Antibody Fv against the Rothia single-stranded DNA-binding protein: design notebook

The surface covered by the binder was a mixed one: a strand rich in basic and aromatic side chains, an acidic loop leading into it, a second basic strand, and a short helix at the edge. It belonged to the single-stranded DNA-binding protein of Rothia, possibly one domain of it.

Target sequence: MGNLADDPVLRYGPDGKAWVSGRIIENKKDRYDPITKTWVKNENKLVLSYKLSGALAEHFAQSAKKGQRWVITGDLVTREFEKDGVRRSMTEIIGTDAAASVMFGTTSFTRASSGHH

Starting Fv, heavy then light chain: VH: EVQLQESGPSLVKPSQTLSLTCSVTGDSDSSHEVSWIRKFPGNKLEYMGYIDYDGDTSYHPSLKSRISITRDTSKNQYYLQLNSVTTEDTATYYCASDPKSVWGAGTTVTVSS VL: DIVLTQSPATLSVTPGDSVSLSCRASQSVSNVLHWYQQKSHESPRLLIKYASIRESGIPSRFSGSGSGTDFTLSINSVETEDFGMYFCQQERTQVWTFGGGTKLEIK

Folding the sequences together gives this model.
């Protein structure tokens, strides 16, 4: 769970399947120090890549904006690749569902259209 | 608030390479997806391509043989290179995070002898 | 490529009139169609996304409708600041395309 780093960008592959990718940022919670009776700020961030596909990607792209708080559920996958001559790895969520958080705001719901080509 | 600004030459000769820079300011703590779009004389808009957060590119098929989009994330700069230009490449060039988001102000490039 | 045909090419109106701008796609784009305004010497500004969703900060006099191949941008009671070019754009396919534009001008 965290805040979206950027507006989602919806894309379609050659097979007509929708997908979206992006990054989600979680600021770690501050912790209370019971000895000093003060809150200690946690300045670390967790940044995680996500991918959504199909109808979920289409609905997410229409619903989400940069800075909004979202929950993305799915499978953590680590992939290895070479970029600019350097071996790299990336861990990402292959998302199976996404939900807007109402901790700091309100939402509205519109049922998706059932018809298409 | 994110701002994009295009820069580069206003005049390029046929057969040369057009090189433009997009500078991103106002949000220094995240990488961006950057798209390039151009507007021809007569108000026709053409989506040229993009570079994503990972540095992967996708190009319009009609341009794929002569376009290159690159970046320098340490400078928050994104680059368009269009090889072997003709007078048909005369246009106003825009960078944007995508067409539905923030656009730069545009820079006009004339291709002429 | 999907061709987007906008009509009319030019629409001359008096402030206070209500108008409709048409965008027709050569094949279905579902609801993945967006509307932009571009005034002289400015970059395009998003008005409506996904056929009918008004972008934040856009006046309520702008609305969009349609799906599939036929789309409409409506401006209820045109204001002097609304004159300029209007473009539709589709993102339903790998090759994103724009319409040729409608010029909204003062009568």

Residues were numbered sequentially along each chain. None of these binders was made or tested; structures and binding effects alike were computed.

In the starting model, the heavy chain faced target residues D6, V9, R11, R23, K66 and K83, largely through acidic and tyrosine side chains. The light chain covered L10, Y12, G13, P14, A61 and Q62. This design was the first template.

Step 1. The edits were light Y50K and I53F, both in CDR-L2. Y50 lay against target L10, A61 and Q62; I53 only grazed Q62. The complex formed by the target and the binder bearing both edits was likely far looser than with the template, which was kept. The model gave no reliable placement for either new side chain. Lysine may have suited the greasy L10 and A61 poorly, but the edits were not separated.

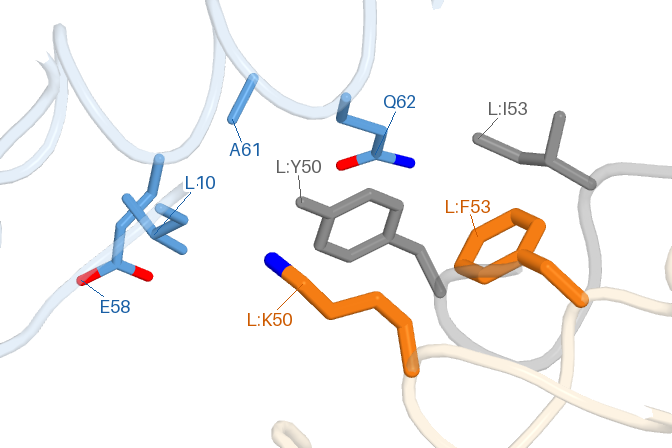
Light Y50K and I53F near target L10, E58, A61 and Q62, with old side chains gray, new ones orange and target residues blue. Here and below, any dashes link polar atoms that lie close in one sampled model; the description keeps to bonds found in a majority of the models.

Step 2. The edits were heavy E33K (CDR-H1), heavy D56N (CDR-H2) and light R92I (CDR-L3). E33 formed a salt bridge with target R11, D56 formed one with K83, and R92 rested on Y12. The complex between the target and the triple variant was predicted to bind much less tightly than the template, which stayed. No new contacts could be read with confidence. E33K would have set a positive charge facing R11, a plausible contributor.

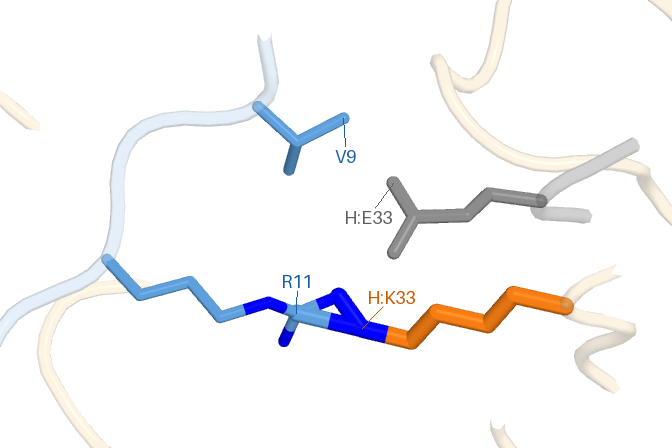
Heavy E33K near target V9 and R11.

Step 3. The edits were heavy Y53N (CDR-H2) and light R92T and Q94R (CDR-L3). Y53 hydrogen-bonded to target D6 and covered D6, G22 and R23; R92 lay on Y12, and Q94 on G13 and P14. Predicted binding after these edits was far worse than that of the template, which was retained. The new pose was unreliable. Asparagine lacks the broad aromatic face of tyrosine, so cover over G22 and R23 may have shrunk.

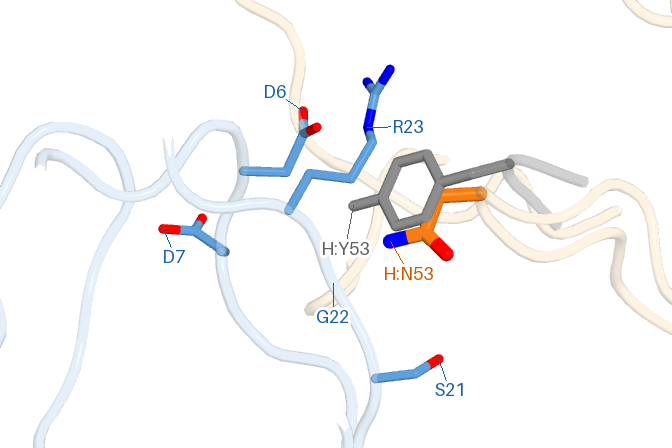
Heavy Y53N, laid onto the template's pose, near target D6, D7, S21, G22 and R23.

Step 4. The edits were heavy Y53H (CDR-H2) and D98N (CDR-H3). Y53 had the contacts described above, and D98 touched target V9. In our computational screen, the pair was predicted to strengthen binding, and both edits entered the template. H53 kept its place against G22 and R23 but left D6; N98 turned to D7, hydrogen-bonding to its backbone. Histidine still offered an aromatic ring, which may have helped, though neither edit could be credited alone.

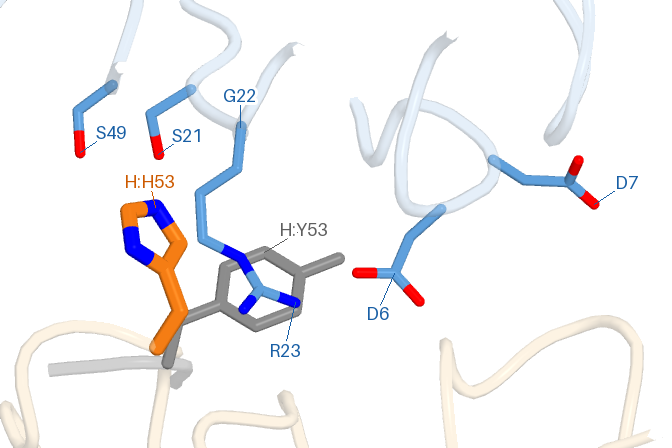
Heavy Y53H near target D6, D7, S21, G22, R23 and S49.

Step 5. The edits were heavy H32K (CDR-H1) and light Y50F (CDR-L2). H32 had no lasting target contact; Y50 covered L10, A61 and Q62. Tagged H32K and Y50F, the binder was predicted to bind the target about as before, and the template did not change. K32 formed a salt bridge with target D6 but also sat near the positive K66, so attraction and repulsion may have offset each other. F50 kept all three of tyrosine's contacts, and light V32 gained L10.

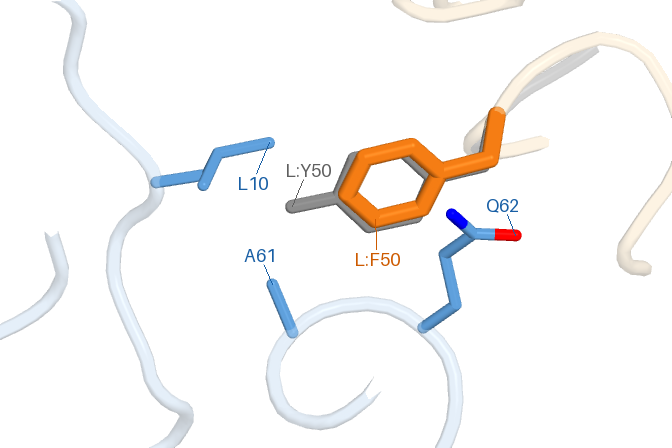
Light Y50F near target L10, A61 and Q62, from the variant that also carried heavy H32K.

Step 6. The edits were light Y50F and E91Y, the latter in CDR-L3. Y50 had its usual contacts, while E91 brushed target L10 and Y12. It was the double variant whose binding was assessed here, and that binding was predicted to be weaker than the template's. The template stood. F50 held its contacts and Y91 settled on L10, but light I53 lost Q62, Q94 lost G13, and heavy D54 came close to the target's like-charged E92. The bulkier Y91 may have disturbed its neighbors.

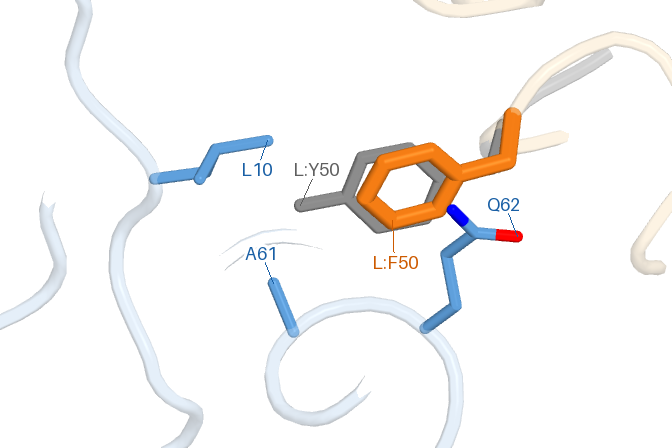
Light Y50F near target L10, A61 and Q62, from the variant that also carried light E91Y.

Step 7. The edits were heavy S28L (CDR-H1), heavy D56T (CDR-H2) and light Y50F. In the current template neither S28 nor D56 held a lasting target contact; Y50 was placed as before. The complex formed with this triple variant was likely far looser than with the template, which was kept. L28 still touched nothing, T56 skimmed K83, and F50 kept its contacts. Heavy H53 lost G22 and R23, and N98 lost its hydrogen bond to D7, losses that fit the drop without naming the edit responsible.

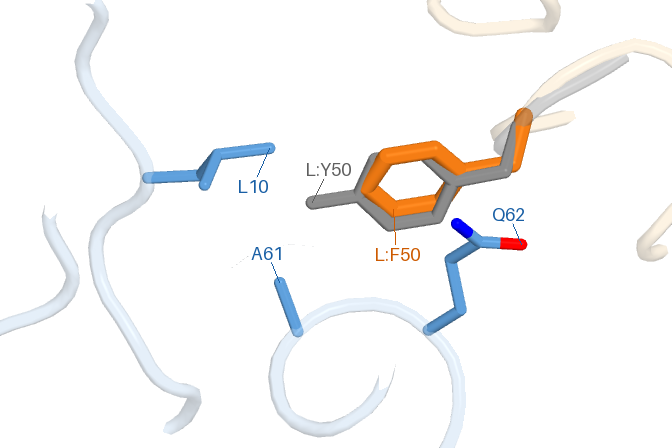
Light Y50F near target L10, A61 and Q62, from the variant that also carried heavy S28L and D56T.

Step 8. The edits were heavy D29K (CDR-H1) and light R92N and Q94R (CDR-L3). D29 sat near the like-charged target D6; R92 lay on Y12, and Q94 on G13 and P14. The complex between the target and this variant was predicted to bind much less tightly than the template, which remained in place. No trustworthy contacts emerged. Lysine should suit D6 by charge, so the light-chain pair was the likelier source of the loss, though this was not isolated.

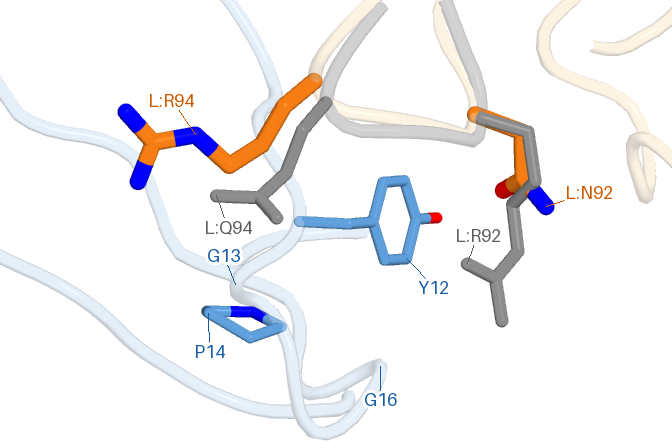
Light R92N and Q94R, laid onto the template's pose, near target Y12, G13, P14 and G16.

Step 9. The edits were heavy D56W (CDR-H2), heavy N98R (CDR-H3) and light I53L (CDR-L2). D56 lacked a lasting contact, N98 bonded to the backbone of target D7, and I53 touched Q62. Predicted binding after these edits was worse than that of the template, which was not replaced. W56 found no partner, and L53 kept Q62. R98 reached V9 and hydrogen-bonded to the backbone of L10, but came near R11, where repulsion between positive charges may have cost binding.

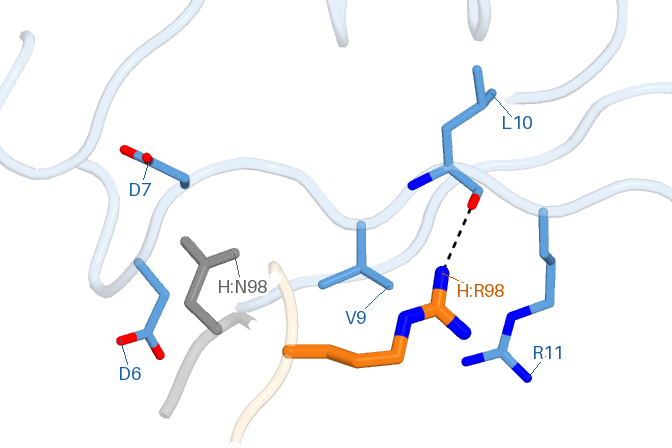
Heavy N98R near target D6, D7, V9, L10 and R11.

Step 10. The edits were heavy G55Q (CDR-H2), heavy S101K (CDR-H3) and light R92T (CDR-L3). G55 and S101 made only slight contact, with target K83 and D7 respectively; R92 lay on Y12. In our computational screen, the trio was predicted to weaken binding greatly, and the template was unchanged. The new contacts could not be resolved. Threonine is too short to replace arginine's cover over Y12, one likely factor among three edits.

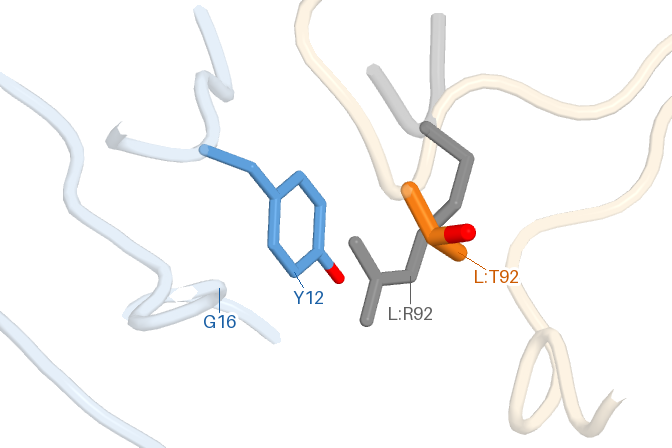
Light R92T near target Y12 and G16.

Step 11. The edits were heavy N98D (CDR-H3) and light E91R (CDR-L3). N98 bonded to the backbone of target D7, and E91 skimmed L10 and Y12. Tagged N98D and E91R, the binder was predicted to bind the target about as before, so the template stayed. D98 returned to V9, and R91 touched V9 and Y12 lightly. Heavy P99 and K100 both gained D6, the lysine through a salt bridge, while light I53 lost Q62 and heavy D54 neared the target's E92. Gains and losses may have balanced.

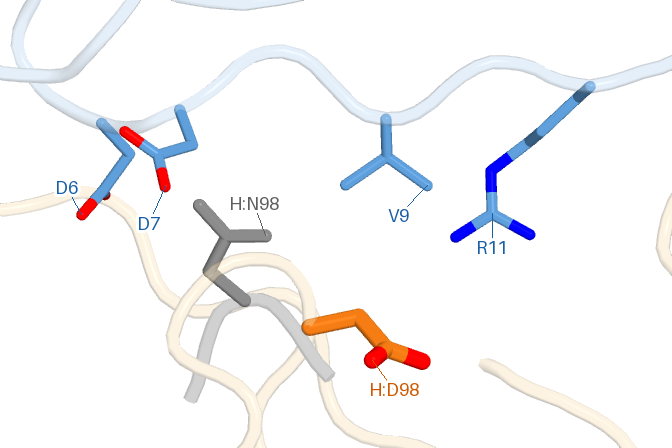
Heavy N98D near target D6, D7, V9 and R11.

Step 12. The edits were light R92I and Q94R, both in CDR-L3. R92 lay on target Y12, and Q94 on G13 and P14. It was this pair whose binding was assessed here, and that binding was predicted to be far weaker than the template's. The template was kept. No dependable pose was found. With nothing else altered, the pair sufficed for the drop; isoleucine lacks arginine's long, charged chain over Y12, but the share of each edit stayed unknown.

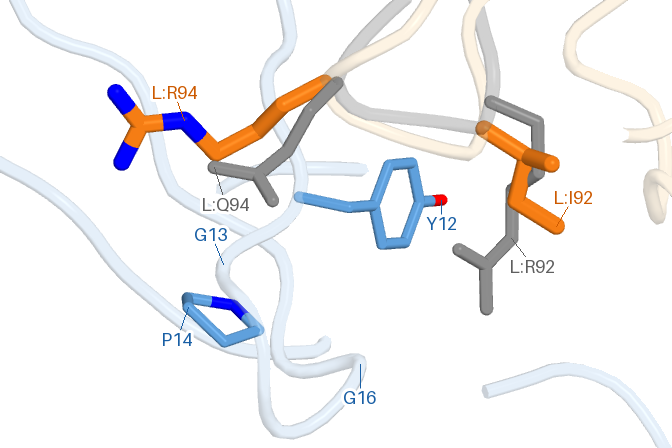
Light R92I and Q94R near target Y12, G13, P14 and G16.

Step 13. The edits were heavy S101F (CDR-H3) and light V32G (CDR-L1). S101 lightly touched target D7, and V32 rested on Y12. The complex formed with the double variant was likely far looser than with the template, which held. Its contacts could not be assigned. Glycine has no side chain to cover Y12, and phenylalanine offers nothing polar to D7; either could have contributed.

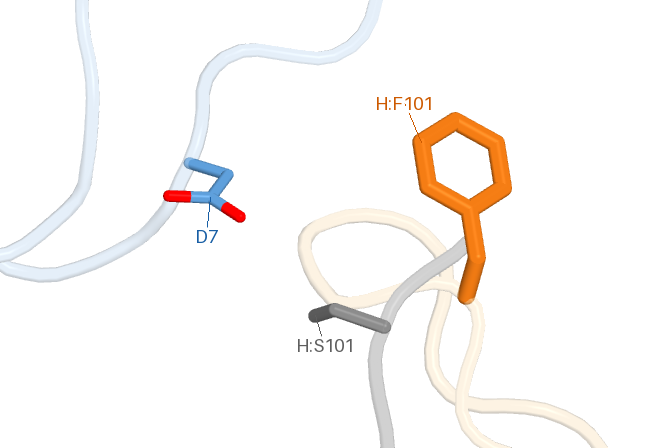
Heavy S101F near target D7.

Step 14. The edits were heavy D29Q (CDR-H1), heavy P99E (CDR-H3) and light Q94M (CDR-L3). D29 sat near target D6, P99 grazed V9, and Q94 covered G13 and P14. The complex between the target and this variant was predicted to bind much less tightly than the template, which was left as it was. The model did not settle on a reliable pose. P99E would have brought a negative charge toward the acidic loop, a possible but unisolated cause.

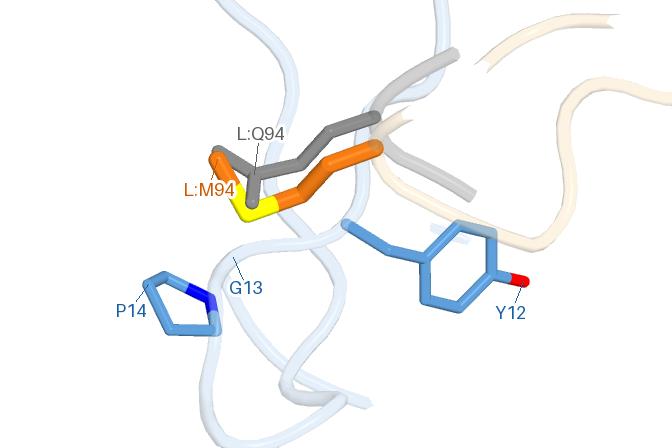
Light Q94M near target Y12, G13 and P14.

Step 15. The edits were heavy H32K (CDR-H1), heavy P99A (CDR-H3) and light Y50F (CDR-L2). H32 had no lasting contact, P99 grazed target V9, and Y50 covered L10, A61 and Q62. Predicted binding after these edits was better than that of the template, and all three were carried forward. K32 paired with D6 near K66, F50 kept its contacts, and A99 lightly touched D7, P8 and V9, while N98 lost its bond to D7. Since H32K and Y50F together had changed little in step 5, the gain pointed to P99A, at least in their company; the smaller alanine may have fitted the loop more easily.

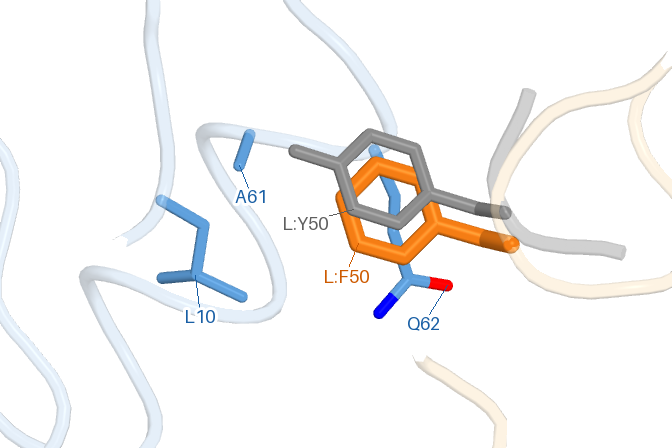
Light Y50F near target L10, A61 and Q62, from the variant that also carried heavy H32K and P99A.

Step 16. The edits were heavy D27Q (CDR-H1), heavy H53P (CDR-H2) and light Q94L (CDR-L3). D27 formed a salt bridge with target K66, H53 lay on S21, G22 and R23, and Q94 on G13 and P14. In our computational screen, the trio was predicted to weaken binding greatly, and the template was retained. Q27 touched nothing lasting, P53 only grazed R23, L94 only grazed Y12, and heavy D29 lost a salt bridge with R23. Lost charge pairing with K66 and R23 probably contributed.

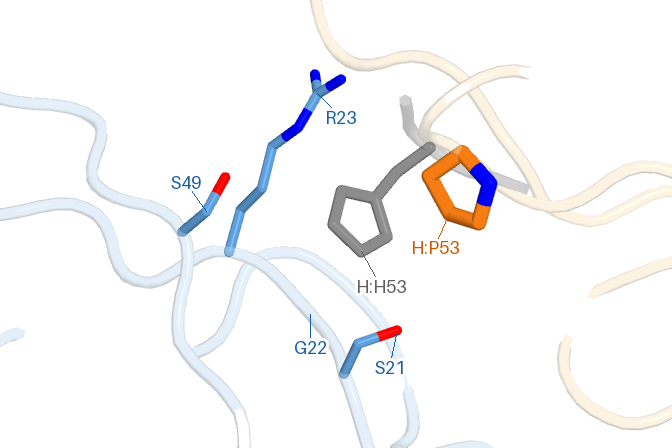
Heavy H53P near target S21, G22, R23 and S49.

Step 17. The edits were heavy E33Q (CDR-H1), heavy Y50W (CDR-H2) and light F50I (CDR-L2). E33 touched target V9 and formed a salt bridge with R11, heavy Y50 hydrogen-bonded to R11 and lay against it, and light F50 covered L10, A61 and Q62. Tagged with these three edits, the binder was predicted to bind the target far less readily, and the template stayed. No contacts could be trusted. Glutamine is neutral and cannot form a salt bridge with R11, one plausible part of the loss.

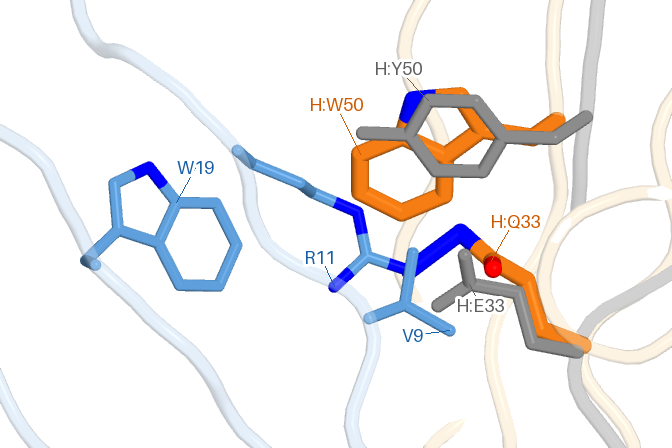
Heavy E33Q and Y50W near target V9, R11 and W19.

Step 18. The edits were heavy D54G and S58G (CDR-H2) and light V95T (CDR-L3). D54 formed a salt bridge with target R79 and touched M90; S58 and V95 had no lasting contact. It was this triple variant whose binding was assessed here, and that binding was predicted to be stronger than the template's. All three edits were adopted. None of the new side chains touched the target. Heavy Y47 gained a hydrogen bond to R11 as heavy Y50 lost one, R71 came near K83, light Q94 lost G13, and W96 lost V9. These contacts did not explain the gain, and no single edit could be credited.

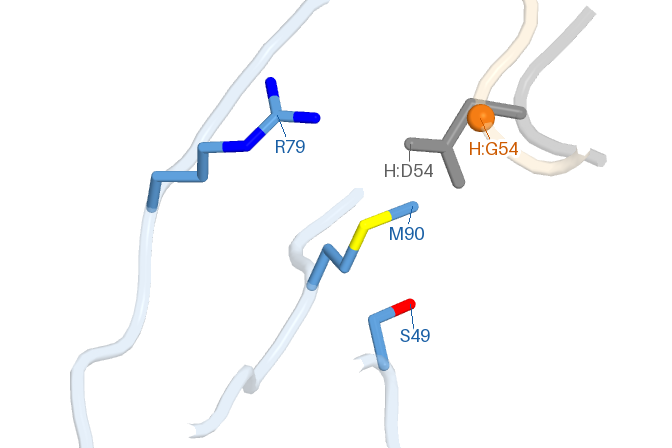
Heavy D54G near target S49, R79 and M90.

The last template was the overall best, with predicted binding far stronger than the start's. It carried heavy H32K, Y53H, D54G, S58G, D98N and P99A, and light Y50F and V95T.

Final Fv, heavy then light chain: VH: EVQLQESGPSLVKPSQTLSLTCSVTGDSDSSKEVSWIRKFPGNKLEYMGYIDHGGDTGYHPSLKSRISITRDTSKNQYYLQLNSVTTEDTATYYCASNAKSVWGAGTTVTVSS VL: DIVLTQSPATLSVTPGDSVSLSCRASQSVSNVLHWYQQKSHESPRLLIKFASIRESGIPSRFSGSGSGTDFTLSINSVETEDFGMYFCQQERTQTWTFGGGTKLEIK

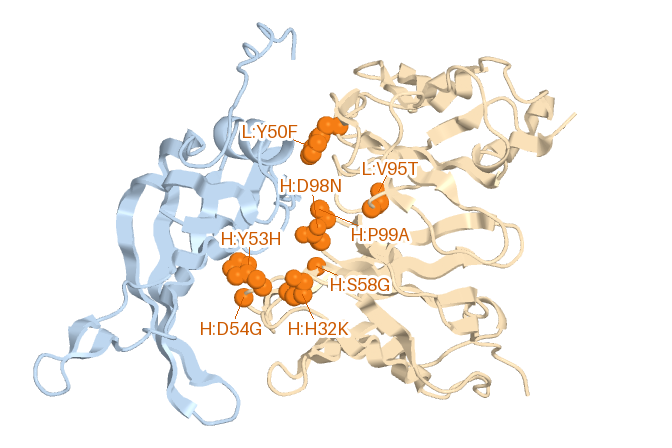
The whole final complex, target pale blue and binder pale orange, with side chains that differ from the start as orange spheres.

What this target wants from a binder, as far as the predictions went, was a light chain fitted closely to L10, Y12, P14, A61 and Q62. At light 92 they favored arginine over Y12, and at light 94 glutamine by P14: every variant that changed either residue fell far behind, though always in company. Light 50 accepted phenylalanine as readily as tyrosine in step 5, while lysine and isoleucine appeared only in much weaker combinations. Valine at light 32 was worth keeping over Y12.

On the heavy chain, the predictions favored acidic residues at 27 and 29 facing K66 and R23, and an aromatic ring at 53 over G22 and R23, where histidine served well and asparagine and proline appeared only in losing sets. Glutamate at 33 was best left alone, although its salt bridge with R11 was not among the final contacts. A small residue at 99 was favored beside D7. Position 98 tolerated asparagine or aspartate, while arginine there came with a loss.

The cautions were to avoid positive charge near R11, negative charge near the acidic loop, and changes to light 92 and 94. A salt bridge was no guarantee of value either: heavy D54 gave one up in a combination that was still predicted to bind better.